The starting design is a nanobody (VHH) of 120 residues, modelled against an aromatic ring hydroxylase from Spirochaetota, possibly just one domain of that protein.

Target sequence: MAMASDQDIEDALYDVIDPELNMNIVDLGLVYRTHVAEGNIAEVDFTLTYPGCPLGDSIAADIVAQIKKQTDVTEVRANIVWHPPWSHEMMSENARLLMGYPI

Starting nanobody: QVKLQQSGGGLVQPGGSLRLSCAASESVLSKYTVGWYRQAPGNQRELVATINRRGLAGYADSVKGRFTISRDNAKNTVYLQMNNLEPGDTAVYYCNLERLFALGRTPNYWGQGTQVTVSS

Predicted starting complex, target first:
Amino acid sequence: MAMASDQDIEDALYDVIDPELNMNIVDLGLVYRTHVAEGNIAEVDFTLTYPGCPLGDSIAADIVAQIKKQTDVTEVRANIVWHPPWSHEMMSENARLLMGYPI
Amino acid sequence: QVKLQQSGGGLVQPGGSLRLSCAASESVLSKYTVGWYRQAPGNQRELVATINRRGLAGYADSVKGRFTISRDNAKNTVYLQMNNLEPGDTAVYYCNLERLFALGRTPNYWGQGTQVTVSS
Repeated sequence: MAMASDQDIEDALYDVIDPELNMNIVDLGLVYRTHVAEGNIAEVDFTLTYPGCPLGDSIAADIVAQIKKQTDVTEVRANIVWHPPWSHEMMSENARLLMGYPI
Repeated sequence: QVKLQQSGGGLVQPGGSLRLSCAASESVLSKYTVGWYRQAPGNQRELVATINRRGLAGYADSVKGRFTISRDNAKNTVYLQMNNLEPGDTAVYYCNLERLFALGRTPNYWGQGTQVTVSS
């Protein structure tokens, strides 16, 4: 069984939606790192739009669910990280167009 | 090194249609968000359409309902269908590949530009 690639993980993350913003977390710029470690283990470092956002656990759970659904990884480790702090500059131009933010 | 080859521009009357194409030199299109930009004389380059790797498209207000971006990963090509063209759409159009993943670092690749002229 082939190991999942970083692109496979990234593709699954496009289906993880921030429920307050109704936008995928990749286009929001919330995904800071992906890695497939030895043993076919997916690691994802992600952030939230502000400290204290109550959605951390639900987004982490959806990350795990989508990656397990779409890839053959053995384990998913979704880690909330806070540095660097998120800002609107991290959003894709696609997200900015759809949400009405300046380009 | 990815190279982008554009085609499909030209002169058209108001109300007409054109389809722009942007073909990548390597089978890597699936890794990128694609943007179409335009630049008219005396203006800054502006983003008019984007499509992410999953097919989610966004449009500038000035082109909504008239332009459609699409991608064909099997042909390694992106298209911009431009309908109901207006003189204000006259510009050089550029396709762009960007990767907006992992802390927002984005190597950008630009096509050579295609002139679109809308004139009666």

Residues are numbered sequentially along each chain, without an antibody numbering scheme. Every structure and outcome here is a computational prediction, and nothing has been measured.

The nanobody's framework residues Tyr37 and Leu47, with CDR2 residues Thr50 and Leu56, sit against the target helix bearing Glu93, Asn94, Leu97 and Leu98. Binder Asn52 hydrogen-bonds to target Asp27, while binder Arg53, Arg54 and Arg99 form salt bridges with an acidic patch of Glu10, Asp11 and Asp15. In CDR3, Phe101 lies on target Glu10, Val26, Val31 and Thr34, and Leu103 on target Tyr32 and Pro84. All edits are to the binder, and each variant is built on and compared with the best design so far, the incumbent.

With S30A+L56Y, predicted binding is weaker. In CDR2, Leu56 packs against target Met23 and Leu98 and makes a backbone hydrogen bond to Asn94, whereas tyrosine only grazes Asn94. The CDR1 edit gives up a faint contact with target Gln7. Lost packing seems the likelier cause, though the edits are not separated.

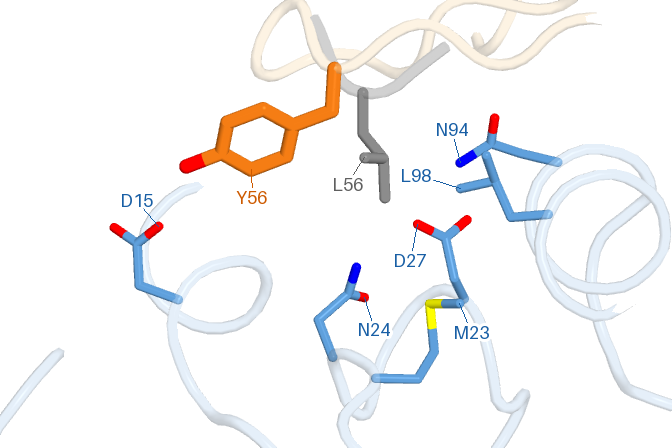
L56Y near target Met23, Asn94 and Leu98, with the old side chain gray, the new one orange and target residues blue. These views use one predicted model apiece and draw its polar contacts as dashes; the discussion ignores those that don't recur across predictions.

L56F is expected to be a much weaker binder. Phenylalanine keeps the backbone hydrogen bond to target Asn94 but also loses Met23 and Leu98. A flat ring apparently fits here less well than branched leucine.

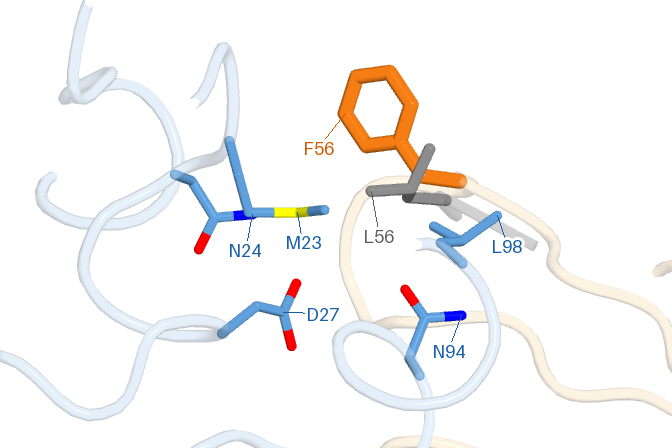
L56F beside target Met23, Asn94 and Leu98.

With A57T+F101Y, the modelled interface improves, and this variant becomes the incumbent. Tyr101 keeps the ring against target Glu10 and trades the other packing for contact with Gln7, including a hydrogen bond. Thr57 in CDR2, like the alanine before it, hardly reaches the target. Elsewhere, binder Lys31 gains a salt bridge to target Asp11, and binder Glu98 no longer crowds the like-charged target Glu93, although Arg53 loses its bridge to Glu10 and Leu56 its bond to Asn94. Neither edit can be credited alone.

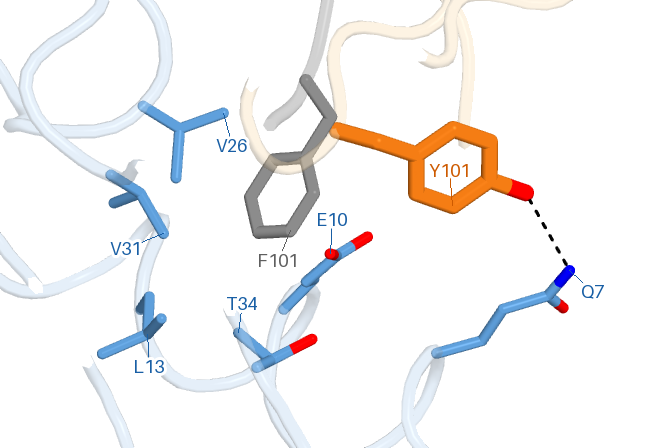
F101Y among target Gln7, Glu10, Val26, Val31 and Thr34.

N52H+Y59W makes predicted binding much weaker. Histidine keeps a hydrogen bond to target Asp27 but swaps the incumbent's bond to Tyr14 for one to Asn24. Position 59 in CDR2 only brushes target Leu97 with either ring. Binder Leu47 and Leu56 lose their packing on target Ile103 and Met23, so the added bulk of either edit may disturb its neighbours.

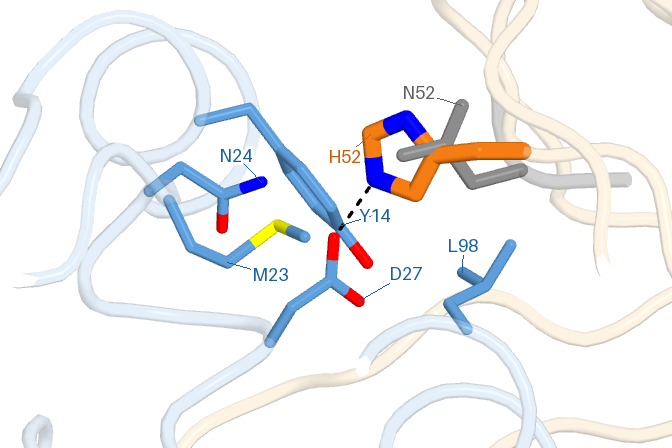
N52H with target Tyr14, Asn24, Asp27 and Leu98.

The modelled interface deteriorates with L103G. The incumbent's Leu103 packs on target Tyr32 and Pro84 and forms backbone-to-backbone hydrogen bonds with Val31 and Tyr32. Glycine retains only a faint touch on Tyr32, suggesting that the side chain helps hold this part of CDR3 against the target strand.

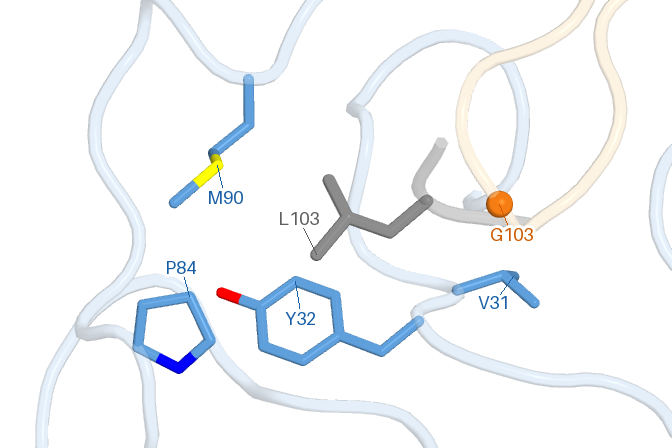
L103G near target Val31, Tyr32 and Pro84.

N52L is expected to be a weaker binder. Leucine packs on target Met23, Asp27, Asn94 and Leu98, but its side chain cannot make asparagine's hydrogen bonds to Tyr14 and Asp27. Binder Thr50 and Leu56 also lose packing, so the broader contact seems insufficient compensation.

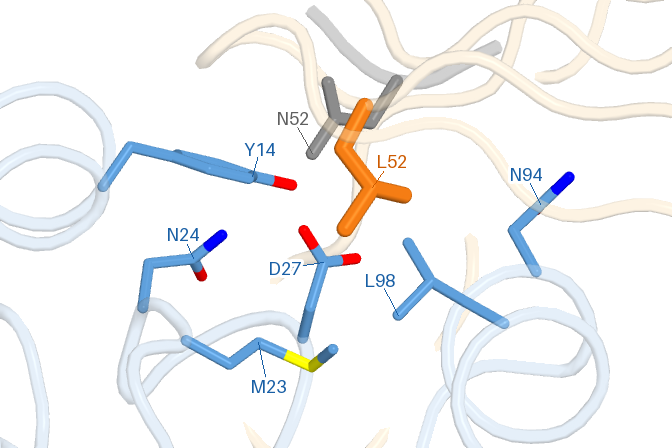
N52L among target Tyr14, Met23, Asp27, Asn94 and Leu98.

For N52D+L103G, predicted binding is much weaker. Gly103 again lets go of the strand, and Asp52 loses the hydrogen bonds to target Tyr14 and Asp27. The salt bridges of binder Arg53 and Arg54 go too. The drop exceeds that of L103G alone, which implicates the aspartate, normally unable to donate a hydrogen bond to another carboxylate.

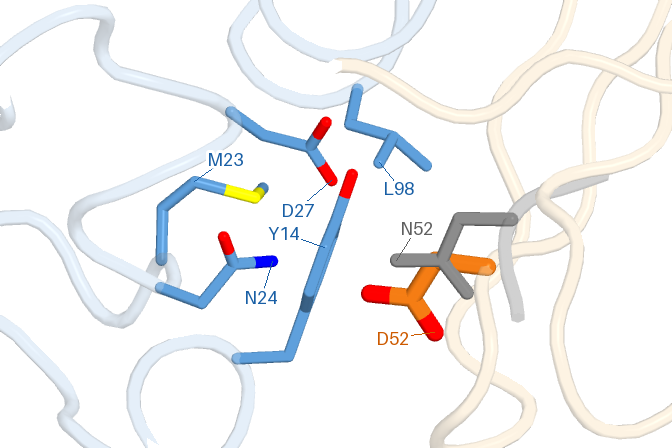
N52D near target Tyr14, Asp27 and Leu98.

R54M leaves predicted binding about the same, and the incumbent stays. Arginine packs on target Tyr14 and pairs with Asp15, while methionine lies against loop residues Ile17, Met23 and Asn24. The salt bridge appears replaceable by packing on this loop.

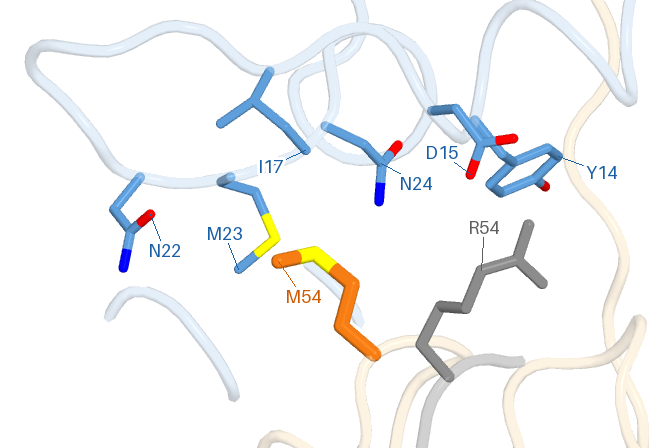
R54M with target Tyr14, Asp15, Ile17, Met23 and Asn24.

With T33L+N96P, the modelled interface deteriorates sharply. Thr33 in CDR1 rests on target Asn94, and leucine extends to Asp27 and Ala95, while proline in CDR3 loses a light touch on Asn94. The whole nanobody shifts, breaking Asn52's bond to target Asp27 and the bridges from Lys31 and Arg53 to target Asp11. Either leucine's bulk or proline's backbone constraint could be responsible.

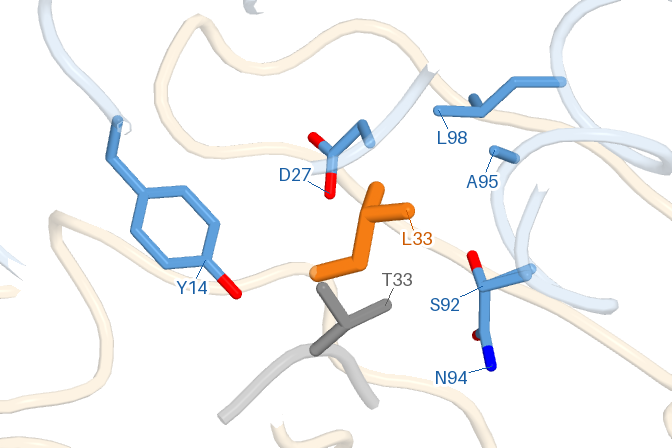
T33L against target Asp27, Asn94 and Ala95.

G35Y+R53Y is expected to be a much weaker binder. No reliable binding pose emerges, so the new contacts are unknown. In the incumbent, Gly35 of CDR1 lies close to target Asn94, possibly leaving no room for a ring, and Arg53 packs on target Tyr14 and makes a salt bridge to Asp11 that tyrosine cannot supply.

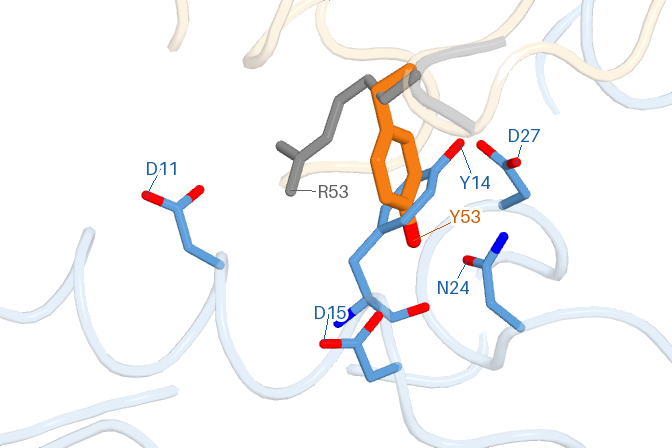
R53Y near target Asp11, Tyr14 and Asp15, with the variant laid onto the earlier design's pose.

Predicted binding is much weaker with T50M, and the model cannot place the nanobody with confidence. Thr50 hydrogen-bonds to target Asn94 and nestles against Leu97 and Leu98. Methionine lacks the hydroxyl and is probably too long for this space.

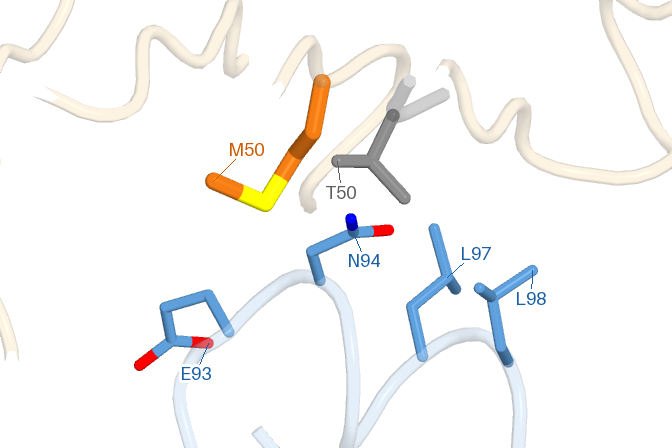
T50M beside target Asn94, Leu97 and Leu98.

R54Q gives stronger predicted binding and becomes the incumbent. Glutamine leaves target Tyr14 and Asp15 and, like methionine, packs on Ile17 and Met23. It also hydrogen-bonds to the backbone of Asn22 and Asn24 and to the Asn24 side chain. These polar contacts plausibly explain its advantage over methionine, and the gain comes even though binder Leu103 loosens its hold on target Tyr32 and Pro84.

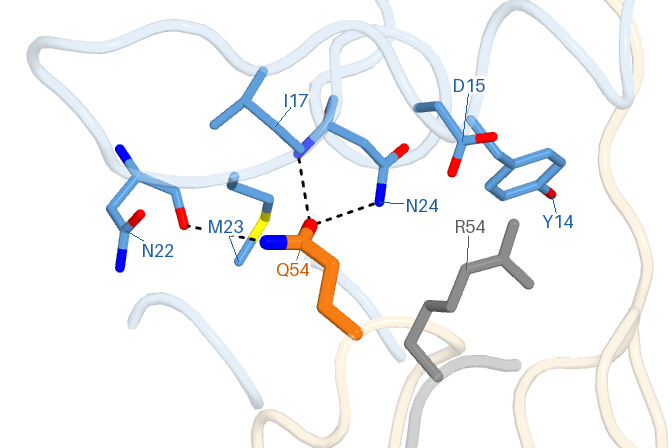
R54Q with target Ile17, Asn22, Met23 and Asn24.

On this incumbent, N52L leaves the modelled interface about as good as before and is not adopted. Leucine again trades the hydrogen bond to target Asp27 for wider packing on Met23, Asp27 and Asn94. Here Asn52 has no bond to target Tyr14 to lose, which may be why the same edit costs less.

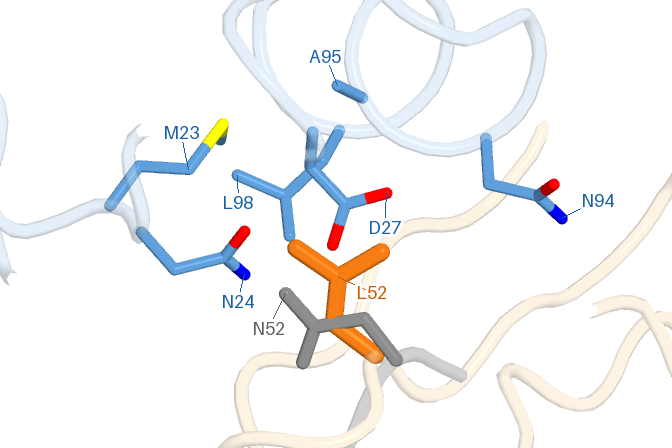
N52L beside target Met23, Asp27, Asn94 and Leu98.

R99T+L103Q is expected to be a much weaker binder. In CDR3, Thr99 loses arginine's salt bridge to target Asp11 and only skims Tyr14. Gln103 still packs on target Tyr32 and reaches Arg33, but exchanges the backbone pairing with Val31 for a hydrogen bond to the Thr34 backbone. Binder Arg53 also moves from Asp11 to Asp15. Losing these bridges to target Asp11 is a plausible cause, though either edit may contribute.

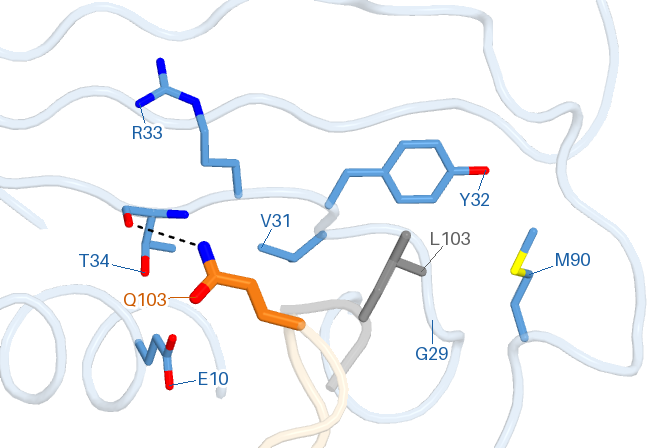
L103Q near target Val31, Tyr32, Arg33 and Thr34.

With G58Q, the modelled interface deteriorates severely, leaving no trustworthy pose. Gly58 in CDR2 only just meets target Leu97 and Leu98. Its light contact may reflect a lack of room for a side chain, or CDR2 may need glycine's backbone freedom.

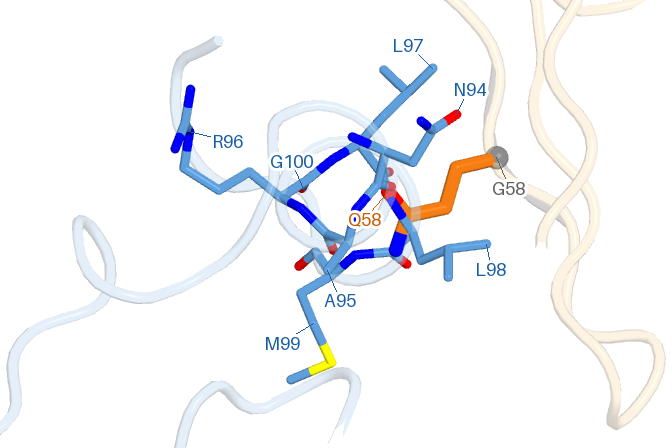
G58Q near target Asn94, Leu97 and Leu98, with the variant laid onto the earlier design's pose.

N52D alone makes predicted binding much weaker. The hydrogen bond to target Asp27 gives way to a close approach of negative charges, and binder Gln54 loses its hold on target Met23 and Asn24. Since aspartate is nearly the same shape as asparagine, repulsion is the likely cause.

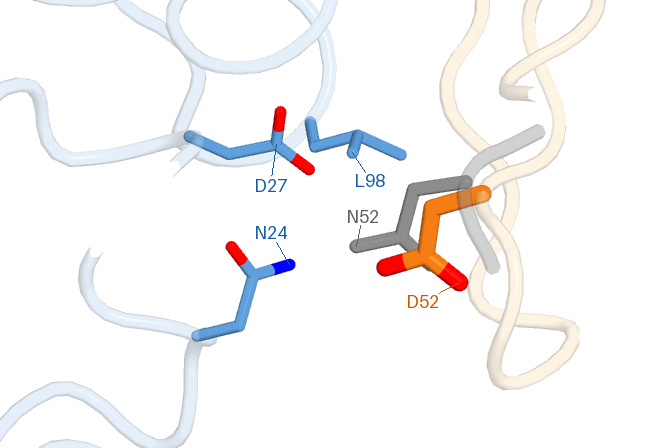
N52D with target Asn24, Asp27 and Leu98.

The modelled interface improves with L100G, which becomes the incumbent. Glycine gives up leucine's packing on target Val26 and Ser92 but keeps the backbone hydrogen bond to Tyr14. Binder Arg99 gains a salt bridge to target Glu10, and binder Tyr37 and Glu98 gain contacts with Asn94, while Ala102 loses a backbone bond to Glu10. Removing the side chain may let CDR3 settle more favorably.

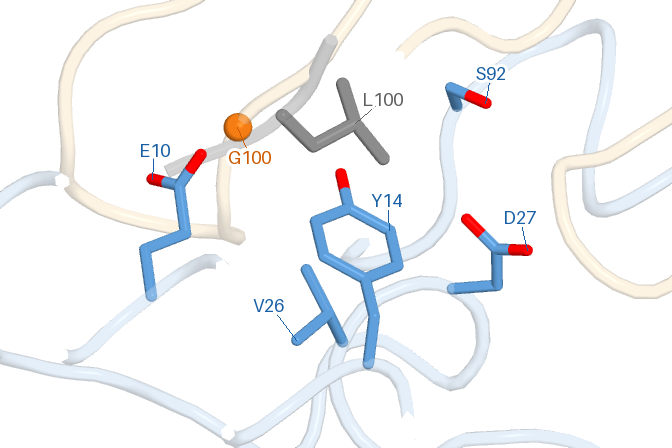
L100G among target Glu10, Tyr14, Val26 and Ser92.

Predicted binding is essentially unchanged with L103W, so leucine stays. Both side chains pack on target Tyr32 and Pro84, and tryptophan also reaches Met90. This surface seems to accept a larger hydrophobic group without rewarding it.

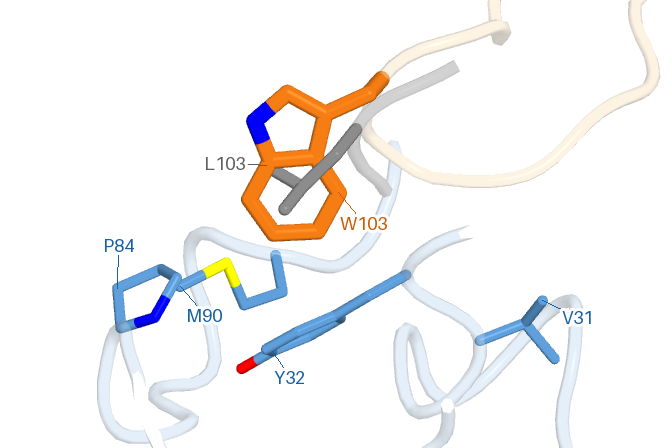
L103W against target Tyr32, Pro84 and Met90.

Q54W is expected to be a much weaker binder. Tryptophan rests on target Tyr14 and Asn24, abandoning glutamine's packing on Ile17 and Met23 and its hydrogen bonds to Asn24. Binder Asn52 also loses its bond to target Asp27. The ring is probably too bulky to lie along the loop as glutamine and methionine do.

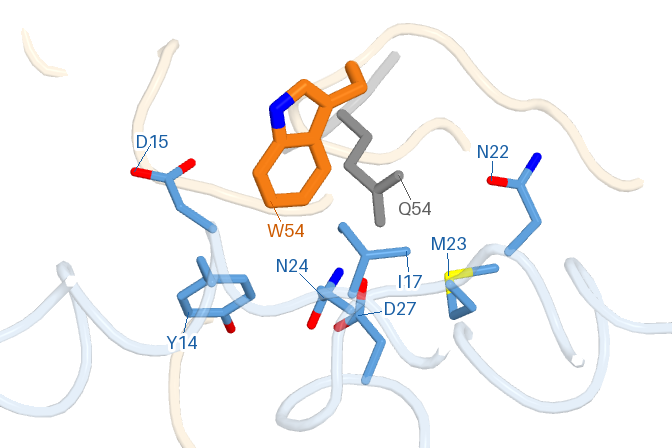
Q54W near target Tyr14, Ile17, Met23 and Asn24.

The best design overall carries R54Q+A57T+L100G+F101Y. Its predicted binding is much stronger than that of the start, and its interface is modelled with confidence.

Final nanobody: QVKLQQSGGGLVQPGGSLRLSCAASESVLSKYTVGWYRQAPGNQRELVATINRQGLTGYADSVKGRFTISRDNAKNTVYLQMNNLEPGDTAVYYCNLERGYALGRTPNYWGQGTQVTVSS

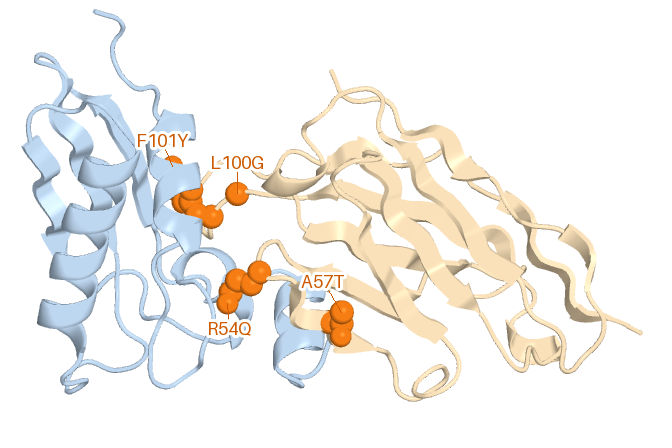
The whole final complex, with the target pale blue, the binder pale orange and the side chains that differ from the start as orange spheres.

Against this target, the predictions favor a close fit on the helix around Asn94, Leu97 and Leu98, supplied by binder Thr33, Tyr37, Leu47, Thr50 and Glu98, with glycine kept at 58 and leucine at 56. They favor positive charge facing target Glu10 and Asp11, from binder Lys31, Arg53 and Arg99. Opposite target Asp27, position 52 does best neutral, as asparagine or, in one setting, leucine. At 54, a slender amide that both packs and hydrogen-bonds suits the target loop from Ile17 to Asn24.

In CDR3, the predictions favor glycine at 100 and a hydrophobic side chain at 103 on target Tyr32 and Pro84. Tyr101, tested only together with Thr57, ends up packed along target Val31 to Thr34. The edits to avoid are a negative charge at 52, aromatic rings at 54 or 56, long side chains at 50 or 58, and removal of the side chain at 103.